# Sequence changes in a minibinder designed against Rhodothermus ScpB

The target was the SMC-Scp complex subunit ScpB from Rhodothermus.

Target sequence: MSFHEENQALMQAVEAVLFVADEPLSASQLVALWREAFDVSITEADVEAAIAALNATYEATGRVFRIYTWAGGYRLATIPSITPLLQLYKKPEKVKLTQPLLETLAIIAYRQPITKPEIDHLRGVDAEHALNRLQELELIQVVGRSDTIGRPLLYGTTQRFLEHFGLPSLQQLPPLPSIEALSADPQIRQEQLRALLDSLDGEHSGTL

Starting binder sequence: MKKKIRFVRDLSDEEFEELVEKYLKNPNDSEEAKRAAIVFAPFFVPVDDDGDVVLVLGSGKFFLPPYYQLLR

Co-folded model of the target and the binder:
Amino acid sequence: MSFHEENQALMQAVEAVLFVADEPLSASQLVALWREAFDVSITEADVEAAIAALNATYEATGRVFRIYTWAGGYRLATIPSITPLLQLYKKPEKVKLTQPLLETLAIIAYRQPITKPEIDHLRGVDAEHALNRLQELELIQVVGRSDTIGRPLLYGTTQRFLEHFGLPSLQQLPPLPSIEALSADPQIRQEQLRALLDSLDGEHSGTL
Amino acid sequence: MKKKIRFVRDLSDEEFEELVEKYLKNPNDSEEAKRAAIVFAPFFVPVDDDGDVVLVLGSGKFFLPPYYQLLR
């Protein structure tokens, strides 16, 4: 098989697998799957190159989908500009995160692994309802048990949490604003918080 | 009664400040919880007219991009 034929075969296999996958897949998972299917060693760099070539082809031919880095892996999905049309067709479920739910989710995201008693302490109220609801939404999961008395459950976020927020990993969670930033007058506070929002685009952003 | 769903970037300065004040006012939360919630409110999902976060749940190949990508 020629070099060109091998590259095209890898591109087709990556596209096919990502097309049917229900969740993001890492380069290492694709390498392992390729090895199992064809008994041929490839590298993660080979997979990354195939994905880049696929995306270049999709853009050049005006396709409405791309392969995105998402939640620790790759996912084939439609481009953002077509989302309004798809929302009209699919009518996806809209779920309200009330302030108690959002507060509980935020605590878990930044403090995981964390127990319910610890969450209750940080919130000043019983978090049982919020924990149940967030588990139903598949945004949090049990990740173990604490060594402390009673061995309470430890909670963490899920891959679905990363998918909903478009994060490659937890390392991309925004930094917490300082107490000084939140104590500033409203205009300065707003400028600092909006600047933090801009830094999530992957552009360089200075502290305000 | 139909509530508007908007991205945080599209809020007026007054509306953005009201959202921030909503999260700062919770008397039961520790300082850490308030800081974490404020970050989530501006960055993660659009909000309704009450200032509550709205997730749009999808499946399959339906792209649900990070809210900051939708702000472009």
């Amino acid at each position: 098989m020629s070099f060109h034929e091998e590259n095209q075969a890898l591109m087709q296999a990556v596209e096919a697998v990502l097309f049917v996958a229900d969740e993001p897949l890492s380069a290492s998972q694709l390498v392992a799957l390729w090895r199992e299917a064809f008994d041929v060693s490839i590298t993660e760099a080979d997979v990354e190159a195939a994905i880049a070539a696929l995306n270049a082809t999709y853009e050049a031919t005006g396709r409405v989908f791309r392969i995105y880095t998402w939640a620790g892996g790759y996912r084939l999905a439609t481009i953002p500009s077509i989302t309004p049309l798809l929302q009209l067709y699919k009518k996806p479920e809209k779920v309200k995160l009330t302030q108690p739910l959002l507060e509980t989710l935020a605590i878990i995201a930044y403090r995981q692994p964390i127990t319910k008693p610890e969450i209750d302490h940080l919130r000043g109220v019983d978090a049982e309802h919020a924990l149940n609801r967030l588990q139903e939404l598949e945004l949090i999961q049990v990740v173990g048990r604490s060594d402390t008395i009673g061995r309470p459950l430890l909670y963490g976020t899920t891959q679905r949490f990363l998918e909903h927020f478009g994060l490659p990993s937890l390392q991309q969670l925004p930094p917490l604003p300082s107490i000084e930033a939140l104590s500033a007058d409203p205009q300065i506070r707003q400028e600092q918080l909006r600047a933090l929002l801009d830094s999530l685009d992957g552009e360089h952003s200075g502290t305000l | 009664m139909k509530k508007k769903i908007r991205f945080v970037r599209d809020l007026s300065d007054e509306e953005f400040e009201e959202l921030v004040e909503k999260y700062l006012k919770n008397p039961n939360d520790s300082e850490e919880a308030k800081r974490a919630a404020i970050v989530f409110a501006p960055f993660f999902v659009p909000v309704d007219d009450d200032g509550d976060v709205v997730l749009v749940l999808g499946s399959g190949k339906f792209f649900l991009p990070p809210y900051y990508q939708l702000l472009r």

The structures and binding effects described here, however plausible, were computed rather than measured.

## Step 1: V56L

V56L enlarged a valine in the binder's strand that rested against target Pro92 and Lys94. In comparison to the starting design, the binder carrying V56L showed a loss of predicted affinity. The variant could not be placed reliably on the target, so its contacts were unknown. Valine's β-branched side chain may have supported the strand better. The starting sequence remained the working design.

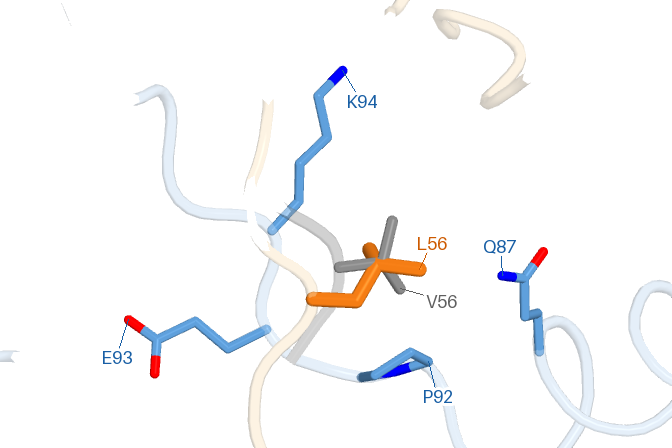
V56L beside target Gln87, Pro92, Glu93 and Lys94, with the old side chain gray, the new one orange and target residues blue. Throughout, dashed lines are the polar contacts of just the one model drawn; only those that persist from model to model count as bonds in the text.

## Step 2: L11F, K22M and R35E

The backbones of binder Leu11 (loop) and Lys22 (first helix) hydrogen-bonded to target Arg194 and Gln99, respectively. Binder Arg35 (second helix) lay against target Leu176 and Leu182 and bonded to the Pro177 backbone. If tested, the combination would be expected to come out behind the working design. No dependable arrangement emerged, leaving the charge reversal at position 35 as only one possible cause. The changes were dropped.

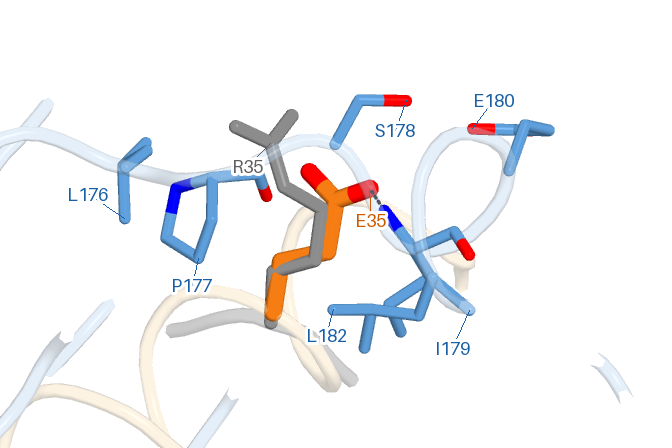
R35E with target Leu176, Pro177, Glu180 and Leu182.

## Step 3: L24V

Leu24, in the binder's first helix, only grazed target Arg189. The modelled interaction between the target and the L24V variant suffered, and leucine was kept. The binding geometry was too uncertain to explain this, although valine's lower helix propensity may have contributed.

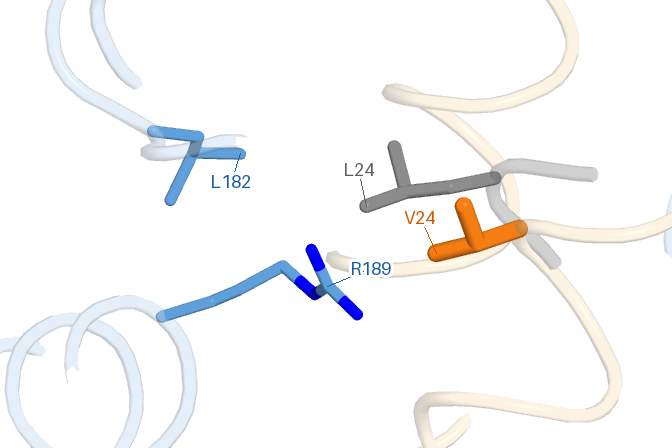
L24V with target Leu182 and Arg189.

## Step 4: E32R

Glu32, in the binder's second helix, formed a salt bridge with target Arg111 and touched Leu122. The E32R variant showed reduced predicted binding and was set aside. Its position on the target was unresolved, but replacing an ion pair with neighboring positive charges probably introduced repulsion.

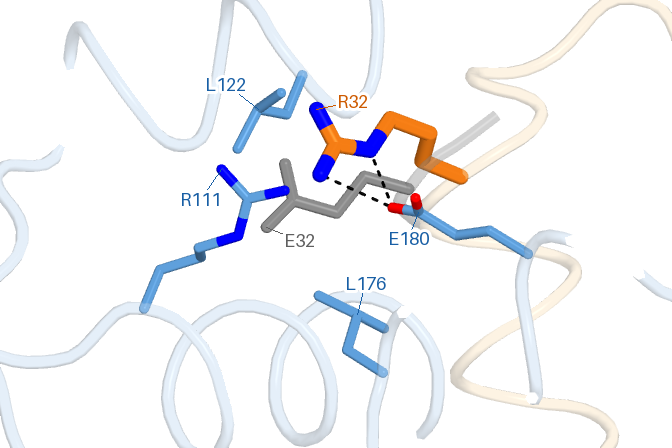
E32R with target Arg111, Leu122, Leu176 and Glu180.

## Step 5: F40D

Phe40, also in the binder's second helix, sat among target Leu102, Leu105, Ala106, Phe161 and Leu173. F40D appeared detrimental to computed binding and was not retained. No trustworthy complex was obtained. Aspartate would presumably have left this hydrophobic pocket underfilled while placing a charge away from water.

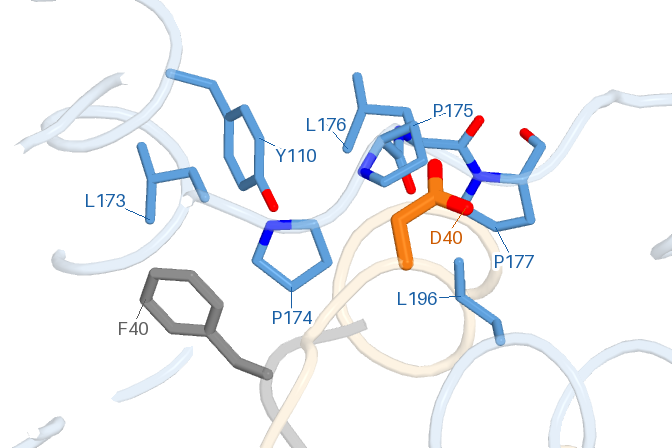
F40D, superimposed on the earlier design's pose, with target Tyr110, Leu173, Pro174 and Leu176.

## Step 6: E17Y, A37F and L55D

In the binder's helices, Glu17 contacted target Pro186 and paired with Arg189, while Ala37 met target Glu103. Binder Leu55, in the strand, shared a backbone hydrogen bond with target Val95 and touched Leu97. Relative to the working design, the changes seemed to disfavor complex formation in the model, and were discarded. Without a reliable placement, a lost salt bridge, crowding at position 37 and a charge beside target Leu97 all remained possible causes.

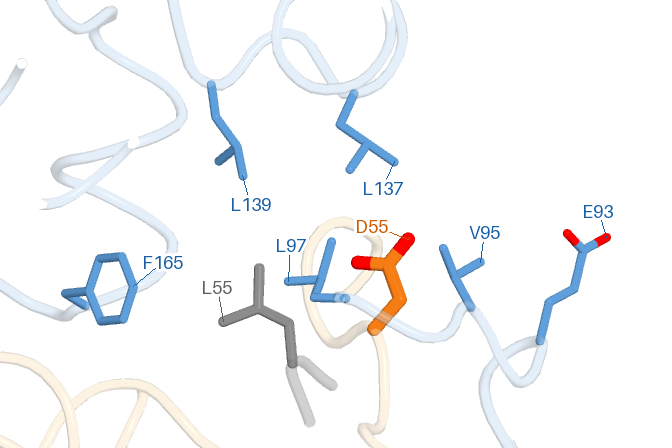
L55D with target Val95, Leu97, Leu137, Leu139 and Phe165.

## Step 7: V53P, F62I and L64E

These changes fell in binder loops. Val53 contacted target Leu97 and bonded to its backbone, Phe62 lightly brushed target Thr78, Leu86 and Lys90, and Leu64 scarcely reached target Trp70. In comparison to the working design, the binder carrying all three showed a large gain in predicted affinity and replaced it.

Binder Pro53 preserved the backbone bond and lay against target Leu102, and Ile62 settled onto target Leu86 and Lys90. Binder Glu64 stayed peripheral, while Leu55 gained contact with target Leu137. Proline may have stiffened the approach to the strand and isoleucine may have fitted more closely, but no change was examined alone.

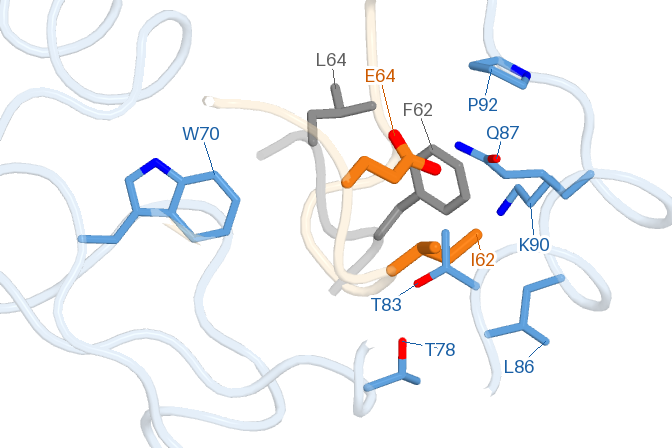
F62I and L64E with target Trp70, Thr78, Thr83, Leu86 and Lys90.

## Step 8: S30P

Binder Ser30, in the loop before the second helix, touched target Leu122 and hydrogen-bonded to its backbone through both main chain and side chain. If tested, S30P would be expected to come out far behind the working design. The variant found no well-defined position. Proline has neither an amide hydrogen nor a hydroxyl, so it probably removed this anchor. Serine was kept.

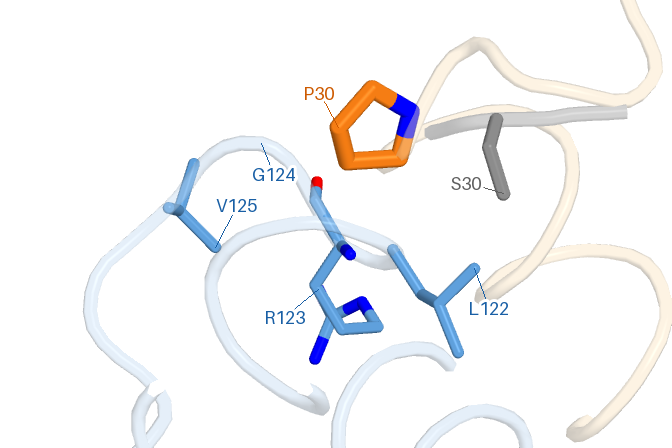
S30P, superimposed on the earlier design's pose, with target Leu122, Arg123, Gly124 and Val125.

## Step 9: F44Q

Phe44, in the binder's second helix, nestled against target Phe165, Leu167 and Pro174. The predicted interaction between the target and the F44Q variant suffered greatly. Glutamine made no persistent contact, and binder Pro66 lost touch with target Gly166. A flexible, polar amide apparently could not replace the ring on this nonpolar patch, and the change was dropped.

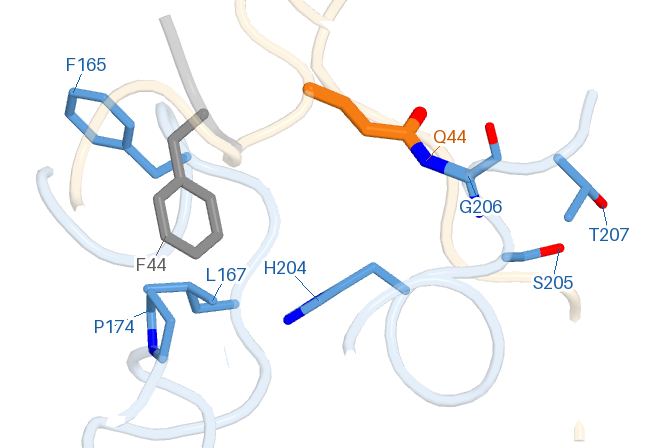
F44Q with target Phe165, Leu167, Pro174 and His204.

## Step 10: D29A, A36I and S59D

Binder Asp29, in a loop, paired with target Arg123 but lay near the like-charged Glu103. Binder Ala36 (second helix) contacted target Ala106, and Ser59 (loop) skimmed target Lys90. The triple variant showed improved predicted binding and became the working design.

Binder Ala29 formed a backbone hydrogen bond with target Arg123, Ile36 spanned target Ala106, Tyr110 and Leu176, and Asp59 lay loosely near target Arg75 and Lys90. Packing along the second helix shifted, with both gains and losses. Relief of charge repulsion and fuller hydrophobic packing were plausible contributors that could not be separated.

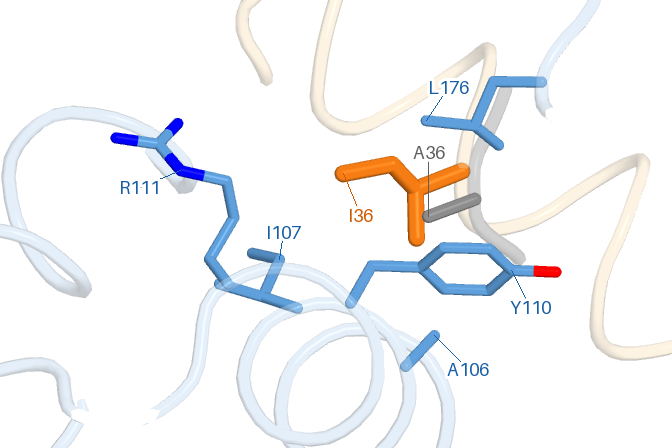
A36I with target Ala106, Ile107, Tyr110, Arg111 and Leu176.

## Step 11: E17H, G60E and F63Q

Binder Glu17 still touched target Pro186 and paired with Arg189. In the loop after the binder's strand, Gly60 lay loosely beside target Trp70 and Arg75 to Ala77, while Phe63 contacted target Tyr68 and Pro80 and made backbone bonds to Thr78 and Thr83. Together, the changes appeared detrimental to modelled binding and were not kept.

Binder His17 lacked the salt bridge, whereas the Glu60 backbone bonded to target Arg75 and Gln63 retained its predecessor's partners, adding target Trp70. The lost ion pair or aromatic ring may have outweighed these additions.

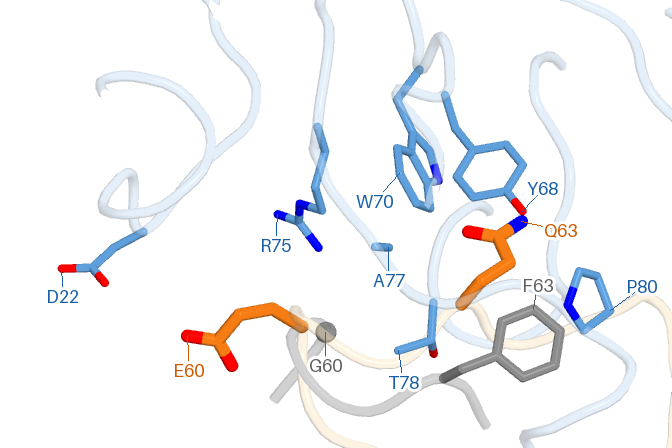
F63Q and G60E with target Tyr68, Trp70, Arg75, Thr78 and Pro80.

## Step 12: P66L

Pro66, in the binder's third helix, rested on target His164. Relative to the working design, P66L seemed to leave predicted complex formation essentially unaffected. Leucine contacted target Phe165 instead, suggesting an exchange of comparable contacts. The working design retained proline.

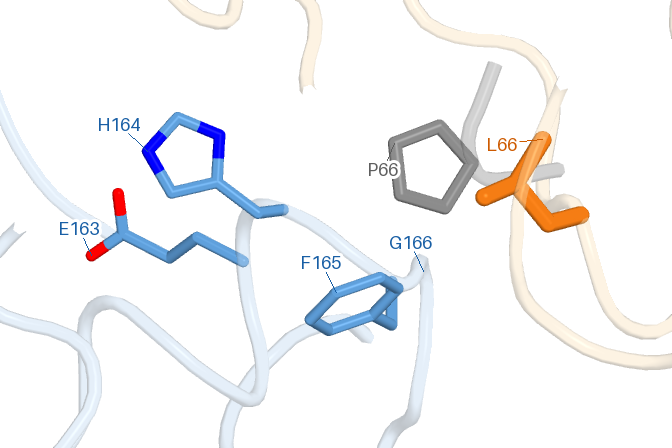
P66L with target Glu163, His164, Phe165 and Gly166.

## Step 13: F16I

Phe16, in the binder's first helix, lay across Gln190, Leu193 and Arg194 of a target helix. In comparison to the working design, the binder carrying F16I showed a loss of computed affinity. Isoleucine only grazed target Arg194, and the backbone of binder Arg9 lost its bond to that residue. The smaller side chain probably lacked the reach to cover this surface, and phenylalanine stayed.

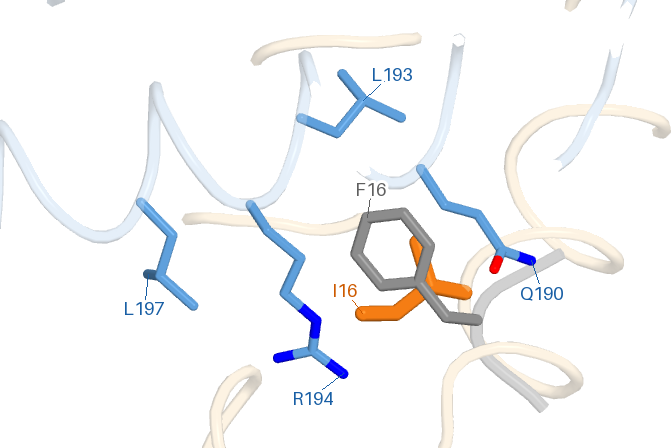
F16I with target Gln190, Leu193, Arg194 and Leu197.

## Step 14: L57K

Binder Leu57, just past the strand, touched target Glu93 and Val95 and shared a backbone hydrogen bond with the former. If tested, L57K would be expected to come out ahead of the working design, and it was carried forward.

Lysine kept the same contacts, so these did not explain the gain. Its charge may have complemented target Glu93, although no salt bridge appeared there. Elsewhere, binder Val8 met target Leu197 and binder Arg9 paired with target Asp198, while other contacts lapsed, including the salt bridge between binder Asp48 and target Lys96.

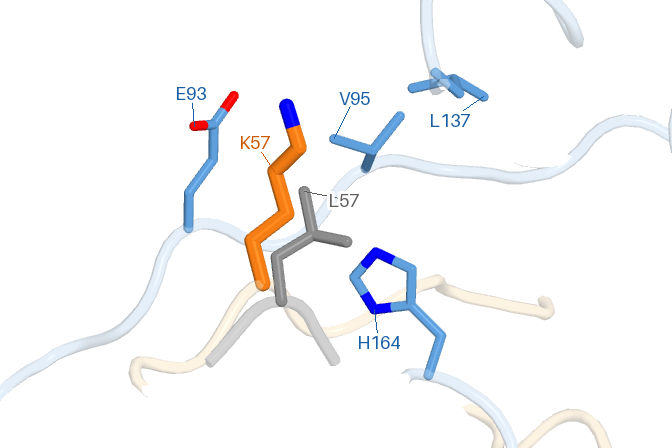
L57K with target Glu93, Val95, Leu137 and His164.

## Step 15: V56L, G60I and F63L

Binder Val56 touched target Pro92, Gly60 remained loosely near target Arg75, and Phe63 lay against target Tyr68 and Thr78 to Pro80. The modelled interaction between the target and this variant suffered, and it was discarded.

Binder Leu56 shifted to target Lys94, Ile60 reached target Asp22 and Glu23, and Leu63 traded packing against target Thr78 and Ile79 for Ala77. The salt bridge from binder Arg9 to target Asp198 disappeared. V56L had been unfavorable alone in the starting design and may have contributed again.

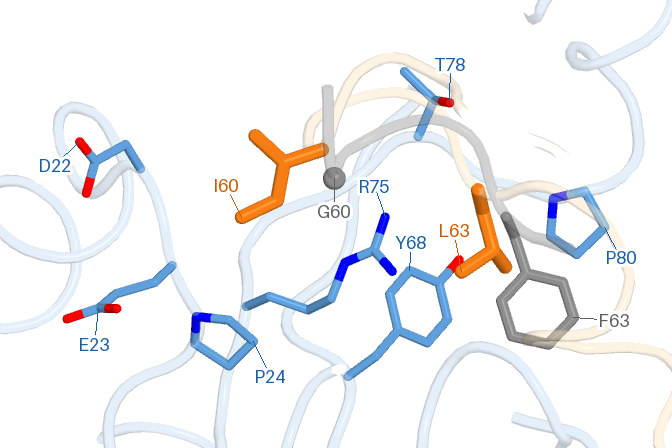
F63L and G60I with target Asp22, Glu23, Tyr68, Arg75 and Pro80.

## Step 16: F16I, R35Q and F63P

Binder Phe16 covered target Gln190, Leu193 and Arg194, and Phe63 occupied the target patch around Tyr68 and Pro80. Binder Arg35 now only brushed target Ile179, Glu180 and Leu182. The variant showed sharply reduced predicted binding and was not retained.

Binder Ile16 held only target Gln190, and Gln35 remained marginal. Binder Pro63 touched target Ala77 and Thr78 but lost the backbone bond to Thr78, consistent with proline's missing amide hydrogen. This may have compounded the penalty seen with F16I alone.

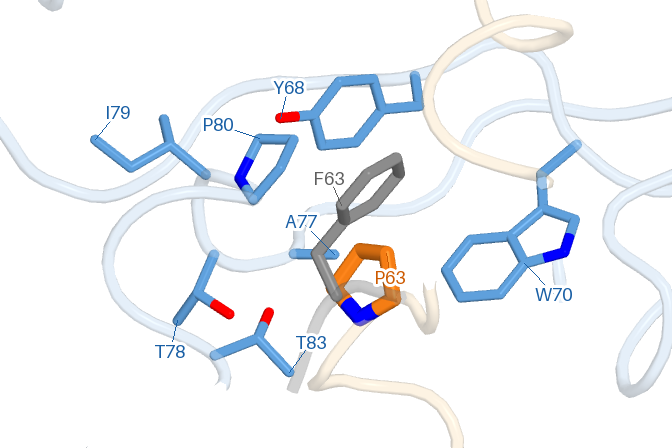
F63P with target Tyr68, Ala77, Thr78, Pro80 and Thr83.

## Step 17: E32F, V45L and K61R

Binder Glu32 paired with target Arg111 and touched Leu122. In the binder's loops, Val45 contacted target Leu102 and Phe165, and the Lys61 backbone bonded to target Thr78. The combination appeared strongly detrimental to computed binding and was dropped.

Binder Phe32 lay against target Ile107, Arg111 and Leu176 without the salt bridge, and Leu45 kept only target Phe165. Binder Arg61 added bonds to the backbones of target Leu18, Phe19 and Ala21. Loss of the ion pair was a plausible cause, in line with E32R, although it was not isolated here.

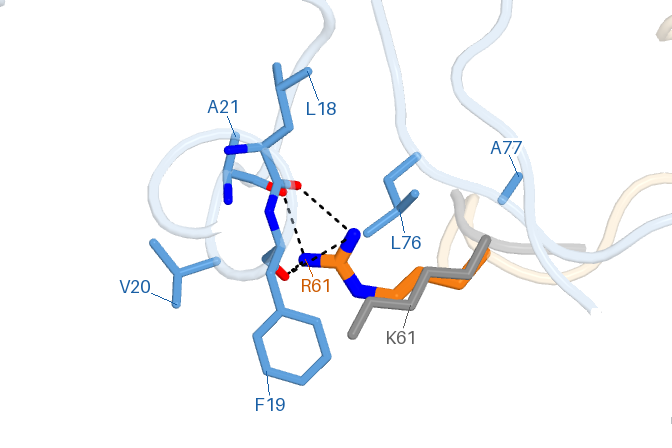
K61R with target Leu18, Phe19, Val20 and Ala21.

## Step 18: F44Y, G60W and P65I

Binder Phe44 sat among target Phe165, Leu167, Leu173 and Pro174. In the binder's loop, Gly60 made only glancing contact around target Arg75, and Pro65 touched target Trp70 and Gly166. Relative to the working design, the changes seemed to strongly disfavor predicted complex formation, and none was kept.

Binder Tyr44 bonded to the backbone of target Gln172 but lost Leu173. Binder Trp60 spread over target Asp22 to Pro24, Arg75 and Glu163, and binder Ile65 moved to target His164. A hydroxyl in a nonpolar patch or a distorted loop may have cost more than the new contacts returned.

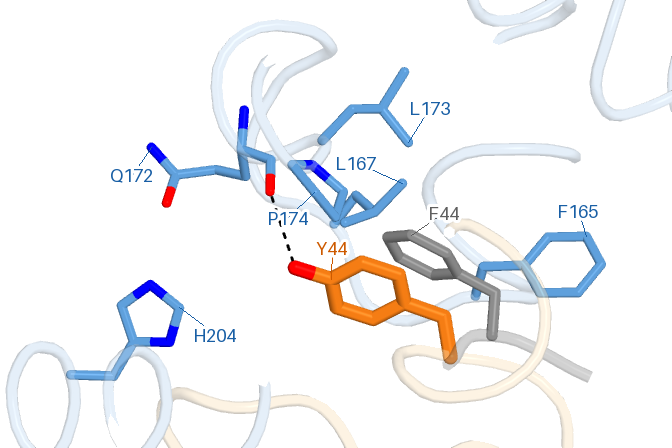
F44Y with target Phe165, Leu167, Gln172, Leu173 and Pro174.

## Final design: D29A, A36I, V53P, L57K, S59D, F62I and L64E

The best design combined the changes from steps 7, 10 and 14 and was predicted to bind far better than the starting design.

Final binder sequence: MKKKIRFVRDLSDEEFEELVEKYLKNPNASEEAKRIAIVFAPFFVPVDDDGDPVLVKGDGKIFEPPYYQLLR

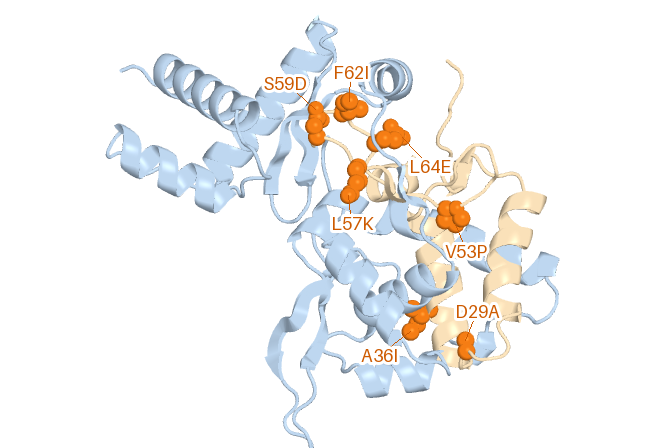
The whole final complex, with the target pale blue, the binder pale orange and side chains that differ from the start as orange spheres.

The predictions favored large nonpolar side chains against the target's hydrophobic surfaces: binder Phe40 by target Leu105 and Phe161, Phe44 by target Phe165 and Pro174, and Phe16 by target Leu193. Isoleucine at binder positions 36 and 62 extended this packing, although each arrived with other changes.

Around these, the models preferred specific polar anchors, notably binder Ser30 on the backbone of target Leu122 and Glu32 opposite target Arg111. They also favored backbone pairing with target Glu93 to Leu97, through a binder segment carrying Pro53, Leu55, Val56 and Lys57.

The predictions argued against polar replacements at binder positions 40 and 44, proline at 30, a positive charge at 32, leucine at 56 and smaller β-branched residues at 16 and 24. Every variant replacing binder Gly60 or Phe63 also fared worse, though always in combination, and added contacts did not by themselves signal stronger predicted binding.